Researcher: The target is an anti-sigma factor antagonist from Chloroflexota, possibly one domain of it: MAAANIVVNVRQISTKVGIIDIQGEVSASAEKALMDAYAQIGIASTRVIILNFTQMGYMNSSGIGLLVTLLIRVNRQKQHLQAYGLSEHYQQIFKLTRLSDVIHLYATEQDALQVAHTL

The starting nanobody, numbered sequentially along the chain, is: EVQLVESGGGTVQPGGSLRLSCEVSGTDFSDDILGWDRQAPGKQRELVATIIVGGLAFYADSVKGRFAISRDKDKNTVYLEMNNLKPEDTAVYYCDVLEVGGSGPGGSYSWGQGTQVTVSS

In silico complex, binder last:
């Protein structure tokens, strides 16, 4: 097994809101790190998961597939998925794939949290 | 109301093939995120294949090269072609849709009641 070029940190903001901080590369090799982080946050009371991409350097098509997998799991649990910190390049990819319609993008952590508390 | 009806399941020998179909109604199918999940006894539900706008498809590692997802927008139908089936593919297969362009944060997610696939010698 190749080592993943990703570092993931979980921050539980409240019983209902958690943040996954993503550093490095989001590709197929990131699957274990990301899904372990989701399992850590995805307790029964969690309603909103926020992905922090501010330190993500790279995402490829397999990484997009990994995010779609996470999105389906989140929606199956009746949770919400938000994100912030994407570069303009990746924001355009999310728009073209319609992912931004179902993973809502925010400018800052504060903006994402403000919406998350209303959910 | 979104309704999903799966069909095409059955019993097949290892190495065999099946084609699952899912008719989707009650939504504008065109840009939705569509997929197939499966759940084997005693296992967690697993996303097997998904297709998004532009025809981009993604697969679980366990089925890559053997399964293919596609859709027919004219028939509001999504398909899963399953080839070279193995006993570990035995599961109930669920079709799902995540509607894009809805109101509010996130999407509207729906799934069907499933169709059984059994691979046994």
């Amino acid at each position: 097994m190749a080592a993943a070029n990703i570092v993931v940190n979980v921050r539980q903001i409240s019983t209902k809101v958690g943040i996954i901080d993503i550093q490095g590369e989001v590709s197929a090799s990131a699957e274990k790190a990301l899904m372990d982080a989701y399992a850590q946050i995805g307790i029964a009371s969690t309603r909103v998961i926020i992905l922090n991409f501010t330190q993500m350097g790279y995402m490829n098509s397999s990484g997009i597939g990994l995010l779609v997998t996470l999105l389906i799991r989140v929606n199956r649990q009746k949770q919400h998925l938000q994100a912030y910190g994407l570069s303009e390049h990746y924001q355009q990819i999310f728009k073209l794939t319609r992912l931004s319609d179902v993973i809502h993008l925010y400018a800052t952590e504060q903006d994402a949290l403000q919406v998350a508390h209303t959910l | 109301e979104v309704q999903l009806v799966e069909s095409g399941g059955g019993t097949v020998q290892p190495g065999g093939s099946l084609r699952l179909s899912c008719e989707v109604s009650g939504t504008d199918f065109s840009d939705d995120i569509l997929g197939w999940d499966r759940q084997a006894p005693g296992k967690q539900r697993e996303l097997v294949a998904t297709i998004i706008v532009g025809g981009l498809a993604f697969y679980a590692d366990s089925v890559k090269g053997r399964f293919a997802i596609s859709r027919d927008k004219d028939k509001n139908t999504v398909y899963l072609e399953m080839n070279n089936l193995k006993p570990e593919d035995t599961a109930v297969y669920y079709c799902d849709v995540l509607e894009v362009g809805g109101s509010g944060p996130g999407g509207s997610y729906s799934w069907g009641q499933g169709t059984q696939v059994t691979v046994s010698s």

Every structure and outcome here is a prediction, and none rests on a binding measurement.

The first round is I52T. What happens when CDR2 loses Ile52, which rests on the target's Val68 and Thr97?

Modeller: Binding is predicted to be much weaker, and no reliable complex emerges. Threonine is smaller and more polar, so it probably covers this largely nonpolar patch poorly.

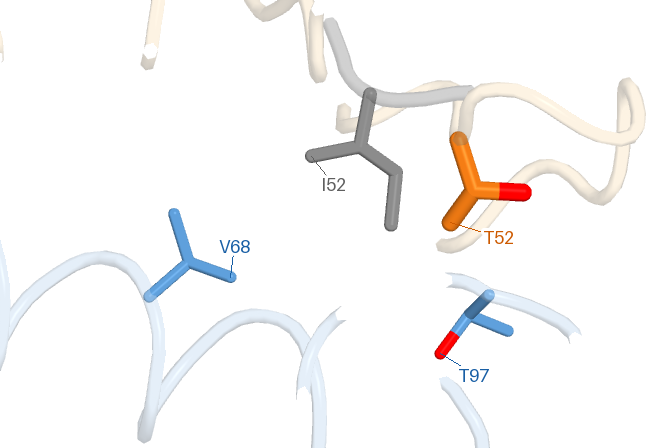
I52T beside target Val68 and Thr97, with the old side chain gray, the new one orange and target residues blue. Each close-up shows one of several predicted models, with close polar atoms joined by dashes; the discussion ignores those that don't recur across predictions.

Researcher: And F58Y/G101Y? Phe58 in CDR2 lies against target Ile64 and Gly65, while Gly101 in CDR3 grazes target Arg98 and Asp101.

Modeller: The pair is predicted to be severely damaging, leaving the binder's position uncertain. A hydroxyl at 58 or a ring at 101 could crowd the interface, but their effects cannot be separated.

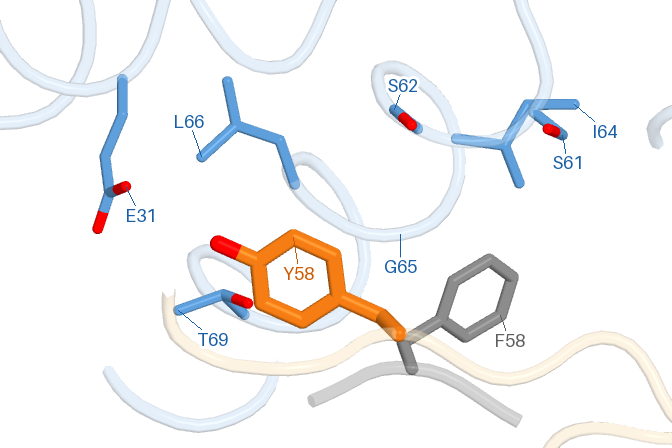
F58Y near target Ile64, Gly65 and their neighbours.

Researcher: F58V/Y109I replaces that phenylalanine along with CDR3's Tyr109, which contacts target Ile72, Asn75 and Arg76.

Modeller: This is expected to be a far weaker binder, again without a dependable pose. Two broad rings give way to smaller, branched side chains, which may leave gaps at either site.

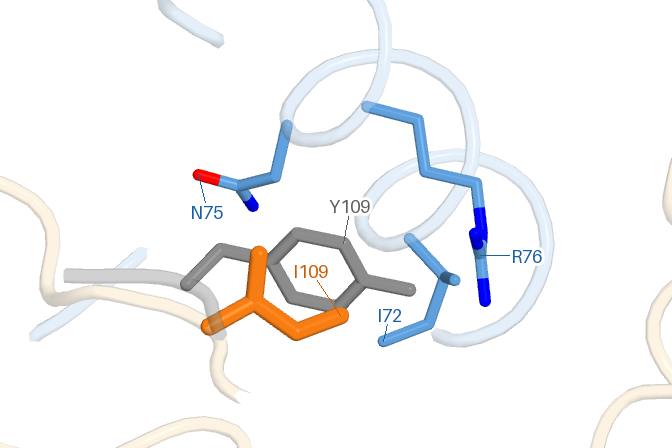
Y109I with target Ile72, Asn75 and Arg76.

Researcher: What about T50V/Y109Q, pairing the same tyrosine with Thr50, a CDR2 residue touching target Val68?

Modeller: It is predicted to bind more weakly. Val50 keeps its contact, but Gln109 only brushes the tyrosine's partners, and binder Leu98 leaves target Ile72. Lost packing is a plausible cause.

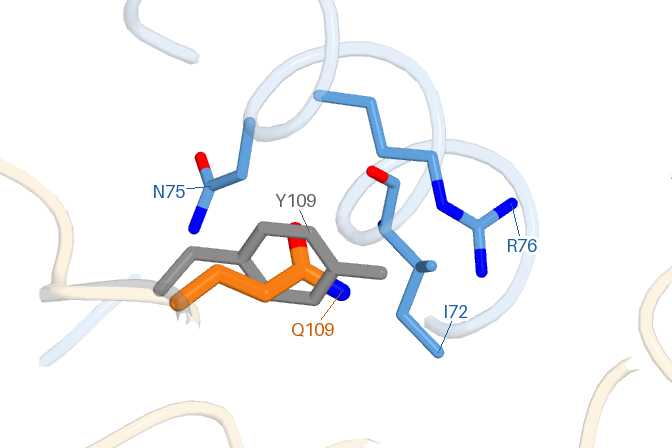
Y109Q with target Ile72, Asn75 and Arg76.

Researcher: G107S/Y109E changes Tyr109 together with Gly107, which lightly touches target Asn75 and Val102.

Modeller: This one is expected to be a stronger binder and becomes the parent sequence. Glu109 lies against target Arg76 and forms a salt bridge with it, while Ser107 has no lasting contact. The charge pair, which glutamine cannot supply, may outweigh the packing lost at binder Thr50 and Leu98, though serine could contribute.

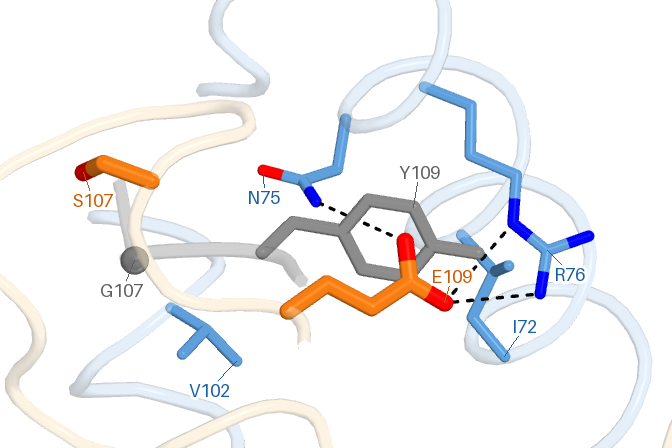
G107S/Y109E near target Ile72, Asn75, Arg76 and Val102.

Researcher: Next is V53R/E109R. Val53 in CDR2 sits against target Thr97 and Arg98, and Glu109 holds that salt bridge.

Modeller: The prediction is for much weaker binding, with no trustworthy pose. Arg109 would put a positive charge opposite target Arg76, so repulsion is a likely factor, though this round alone cannot apportion blame.

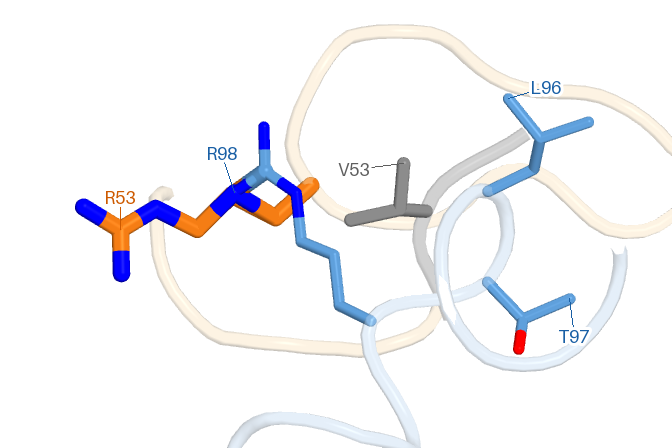
V53R near target Leu96, Thr97 and Arg98.

Researcher: And V53R alone, at the same contact with target Thr97 and Arg98?

Modeller: That is predicted to be advantageous, and it joins the parent sequence. Arg53 keeps both contacts and adds a hydrogen bond to the backbone of target Leu96. Its long chain apparently packs while its tip reaches a polar partner. This points to E109R as the previous round's problem.

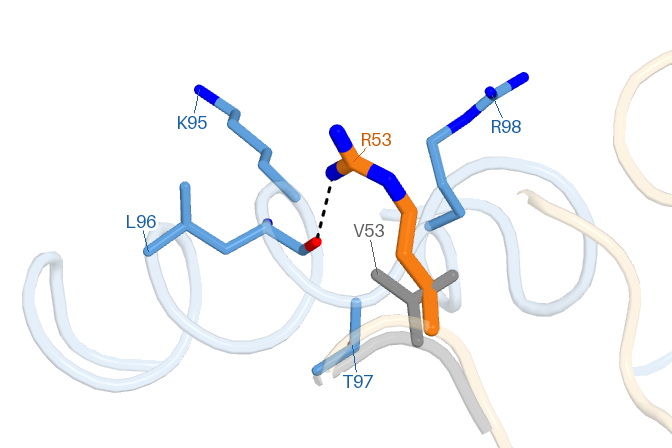
V53R beside target Lys95, Leu96, Thr97 and Arg98.

Researcher: P105T/E109Y puts tyrosine back opposite target Arg76 and replaces CDR3's Pro105, now resting on target Lys78 and His80.

Modeller: Weaker binding is predicted. Tyr109 regains its packing and hydrogen-bonds to target Arg76, but the salt bridge is gone. Thr105 makes no stable contact, and binder Gly106 loses a backbone hydrogen bond to target Asn75. Either change could be responsible.

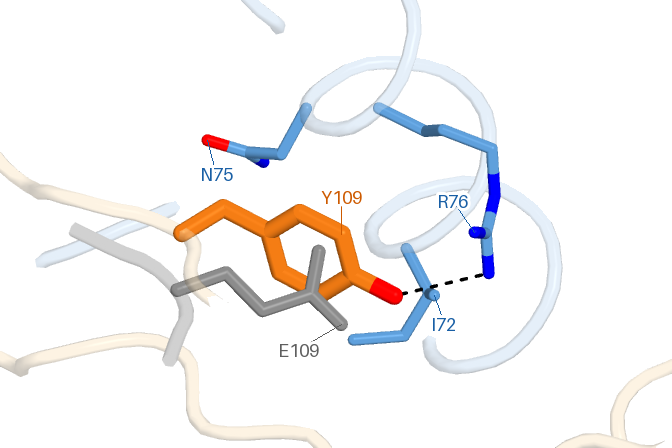
E109Y with target Ile72, Asn75 and Arg76.

Researcher: How does E99Q fare? Glu99 in CDR3 scarcely reaches target Val102.

Modeller: It is predicted to be tolerated, with no clear gain, so the parent sequence stands. Glutamine is equally peripheral, suggesting that this charge matters little.

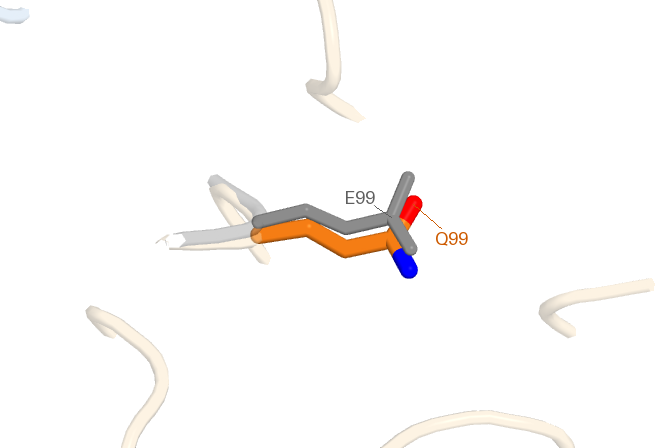
E99Q, with no target residue close enough to draw.

Researcher: What does P105E do to the proline's contact with target Lys78 and His80?

Modeller: The variant is expected to be a weaker binder. Glu105 only skims His80 and forms no salt bridge with Lys78. Despite some extra packing elsewhere, binder Gly106 loses its hydrogen bond. Proline's rigid ring may help shape this glycine-rich loop.

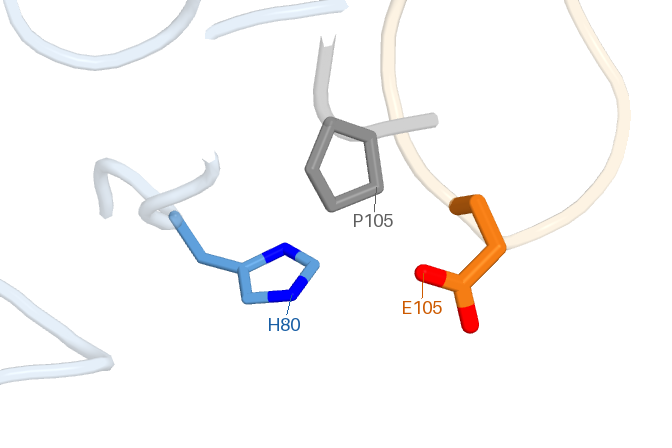
P105E near target His80, with the old binder laid onto the new pose.

Researcher: D96Q/P105A changes that proline and binder Asp96, which also has a salt bridge to target Arg76.

Modeller: Together they are predicted to be damaging. Gln96 offers Arg76 only a hydrogen bond, and Ala105 hardly touches target His80. Both the lost charge pair and a looser loop could contribute.

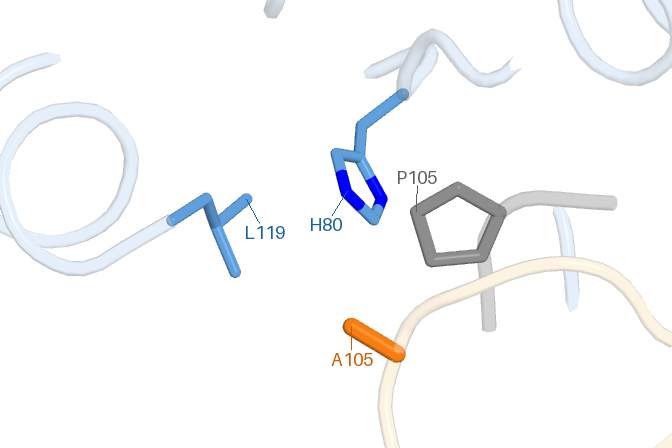
P105A near target His80 and Leu119, with the old binder laid onto the new pose.

Researcher: Then G101S, where the binder's glycine just grazes target Asp101?

Modeller: Predicted binding is about the same, and the change is not kept. Ser101 brushes target Arg98 instead, and several CDR3 contacts shift or disappear, including Gly106's hydrogen bond. A small side chain seems to fit, and that bond appears dispensable.

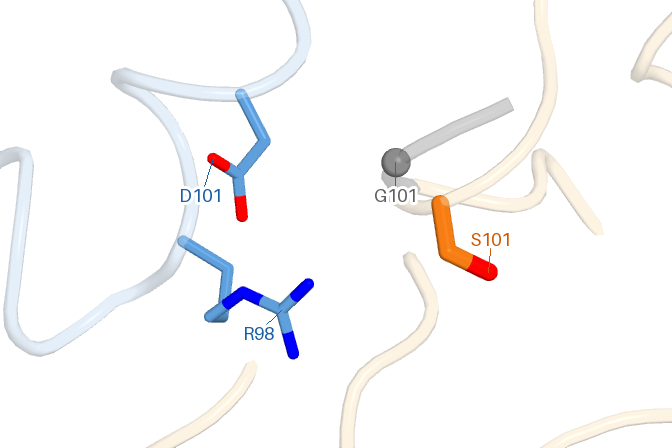
G101S beside target Arg98 and Asp101.

Researcher: Consider D31N/R53L. Asp31 in CDR1 forms a salt bridge with target Arg98, and Arg53 bonds to the backbone of target Leu96.

Modeller: This is predicted to bind far more weakly. Asn31 nearly loses touch with Arg98, and Leu53 keeps the packing but cannot make the hydrogen bond. Removing two neighbouring polar anchors probably explains it, in unknown shares.

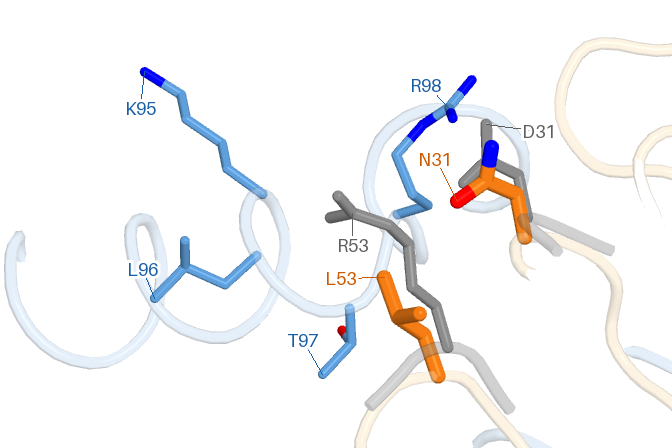
D31N/R53L near target Lys95, Leu96, Thr97 and Arg98.

Researcher: With P105L, leucine takes the proline's place by target Lys78 and His80. What follows?

Modeller: The change is predicted to be damaging. Leu105 reaches target Leu119 and makes a backbone hydrogen bond to His80, so the contacts alone do not explain the loss. As with glutamate, losing proline's constraint on the backbone may be the cost.

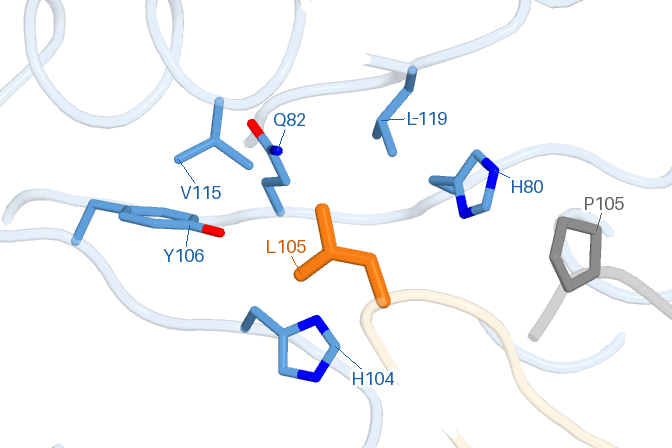
P105L near target His80, Leu119 and their neighbours, with the old binder laid onto the new pose.

Researcher: In S30D/S108N, CDR1's Ser30 has no consistent target contact, and CDR3's Ser108 barely meets target Asn75.

Modeller: The pair is predicted to bind more tightly and is carried forward. Asn108 hydrogen-bonds to Asn75, while Asp30 still has no regular partner. Binder Gly106 gives up its bond to Asn75, and binder Leu98 and Val100 shift their packing. The longer amide side chain may help, but neither change is isolated.

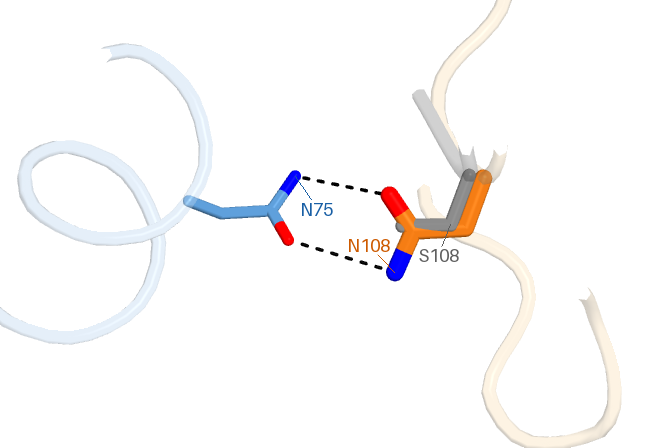
S108N beside target Asn75.

Researcher: And L56Q/V100H? Leu56 in CDR2 skims target Ser61 and Ile64, while Val100 in CDR3 nestles against target Arg98 and Val102.

Modeller: A much weaker binder is expected. Gln56 stays marginal. His100 hydrogen-bonds to target Arg98 and Asp101 but leaves Val102, and binder Arg53 now lies near the like-charged Arg98. The new bonds may not repay that repulsion and the lost nonpolar contact, although L56Q could also matter.

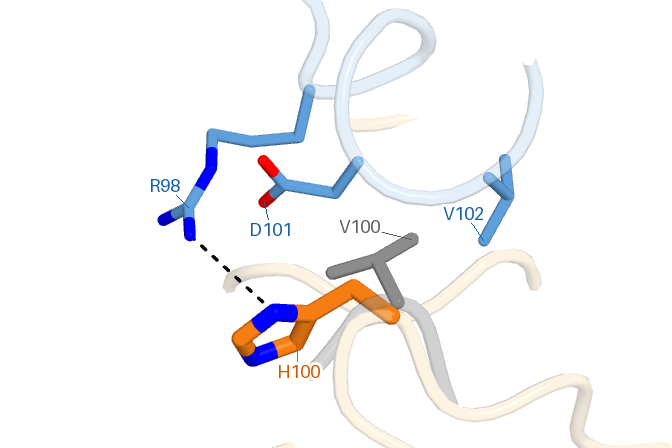
V100H with target Arg98, Asp101 and Val102.

Researcher: Which design comes out best overall?

Modeller: The one carrying S30D/V53R/G107S/S108N/Y109E. It is expected to be a far stronger binder than the start, and its interface is confidently modelled: EVQLVESGGGTVQPGGSLRLSCEVSGTDFDDDILGWDRQAPGKQRELVATIIRGGLAFYADSVKGRFAISRDKDKNTVYLEMNNLKPEDTAVYYCDVLEVGGSGPGSNESWGQGTQVTVSS

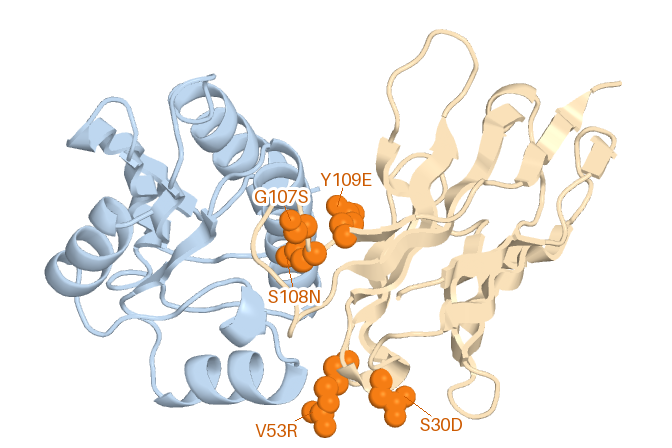
The final complex, with the target pale blue, the binder pale orange and side chains that differ from the start as orange spheres.

Researcher: So what does this target want from a binder?

Modeller: The predictions favor acidic partners for two target arginines. Binder Asp37, Asp96 and Glu109 pair with Arg76, and binder Asp31 pairs with Arg98. They favor nonpolar cover for the target's helical surface, with binder Ile52 on Val68 and Thr97, Phe58 on Ile64 and Gly65, Leu47 on Thr69 and Ile72, and Val100 on Val102. Binder Arg53 suits the backbone of target Leu96, Asn108 appears to suit target Asn75, and Pro105 is preferred near target Lys78 and His80.

They argue against a positive charge facing target Arg76, a smaller polar residue at binder position 52, and replacing Pro105. With less certainty, because those changes come in pairs, they also discourage neutralizing binder Asp31 or Asp96, altering Phe58, or adding bulk at binder positions 100 and 101.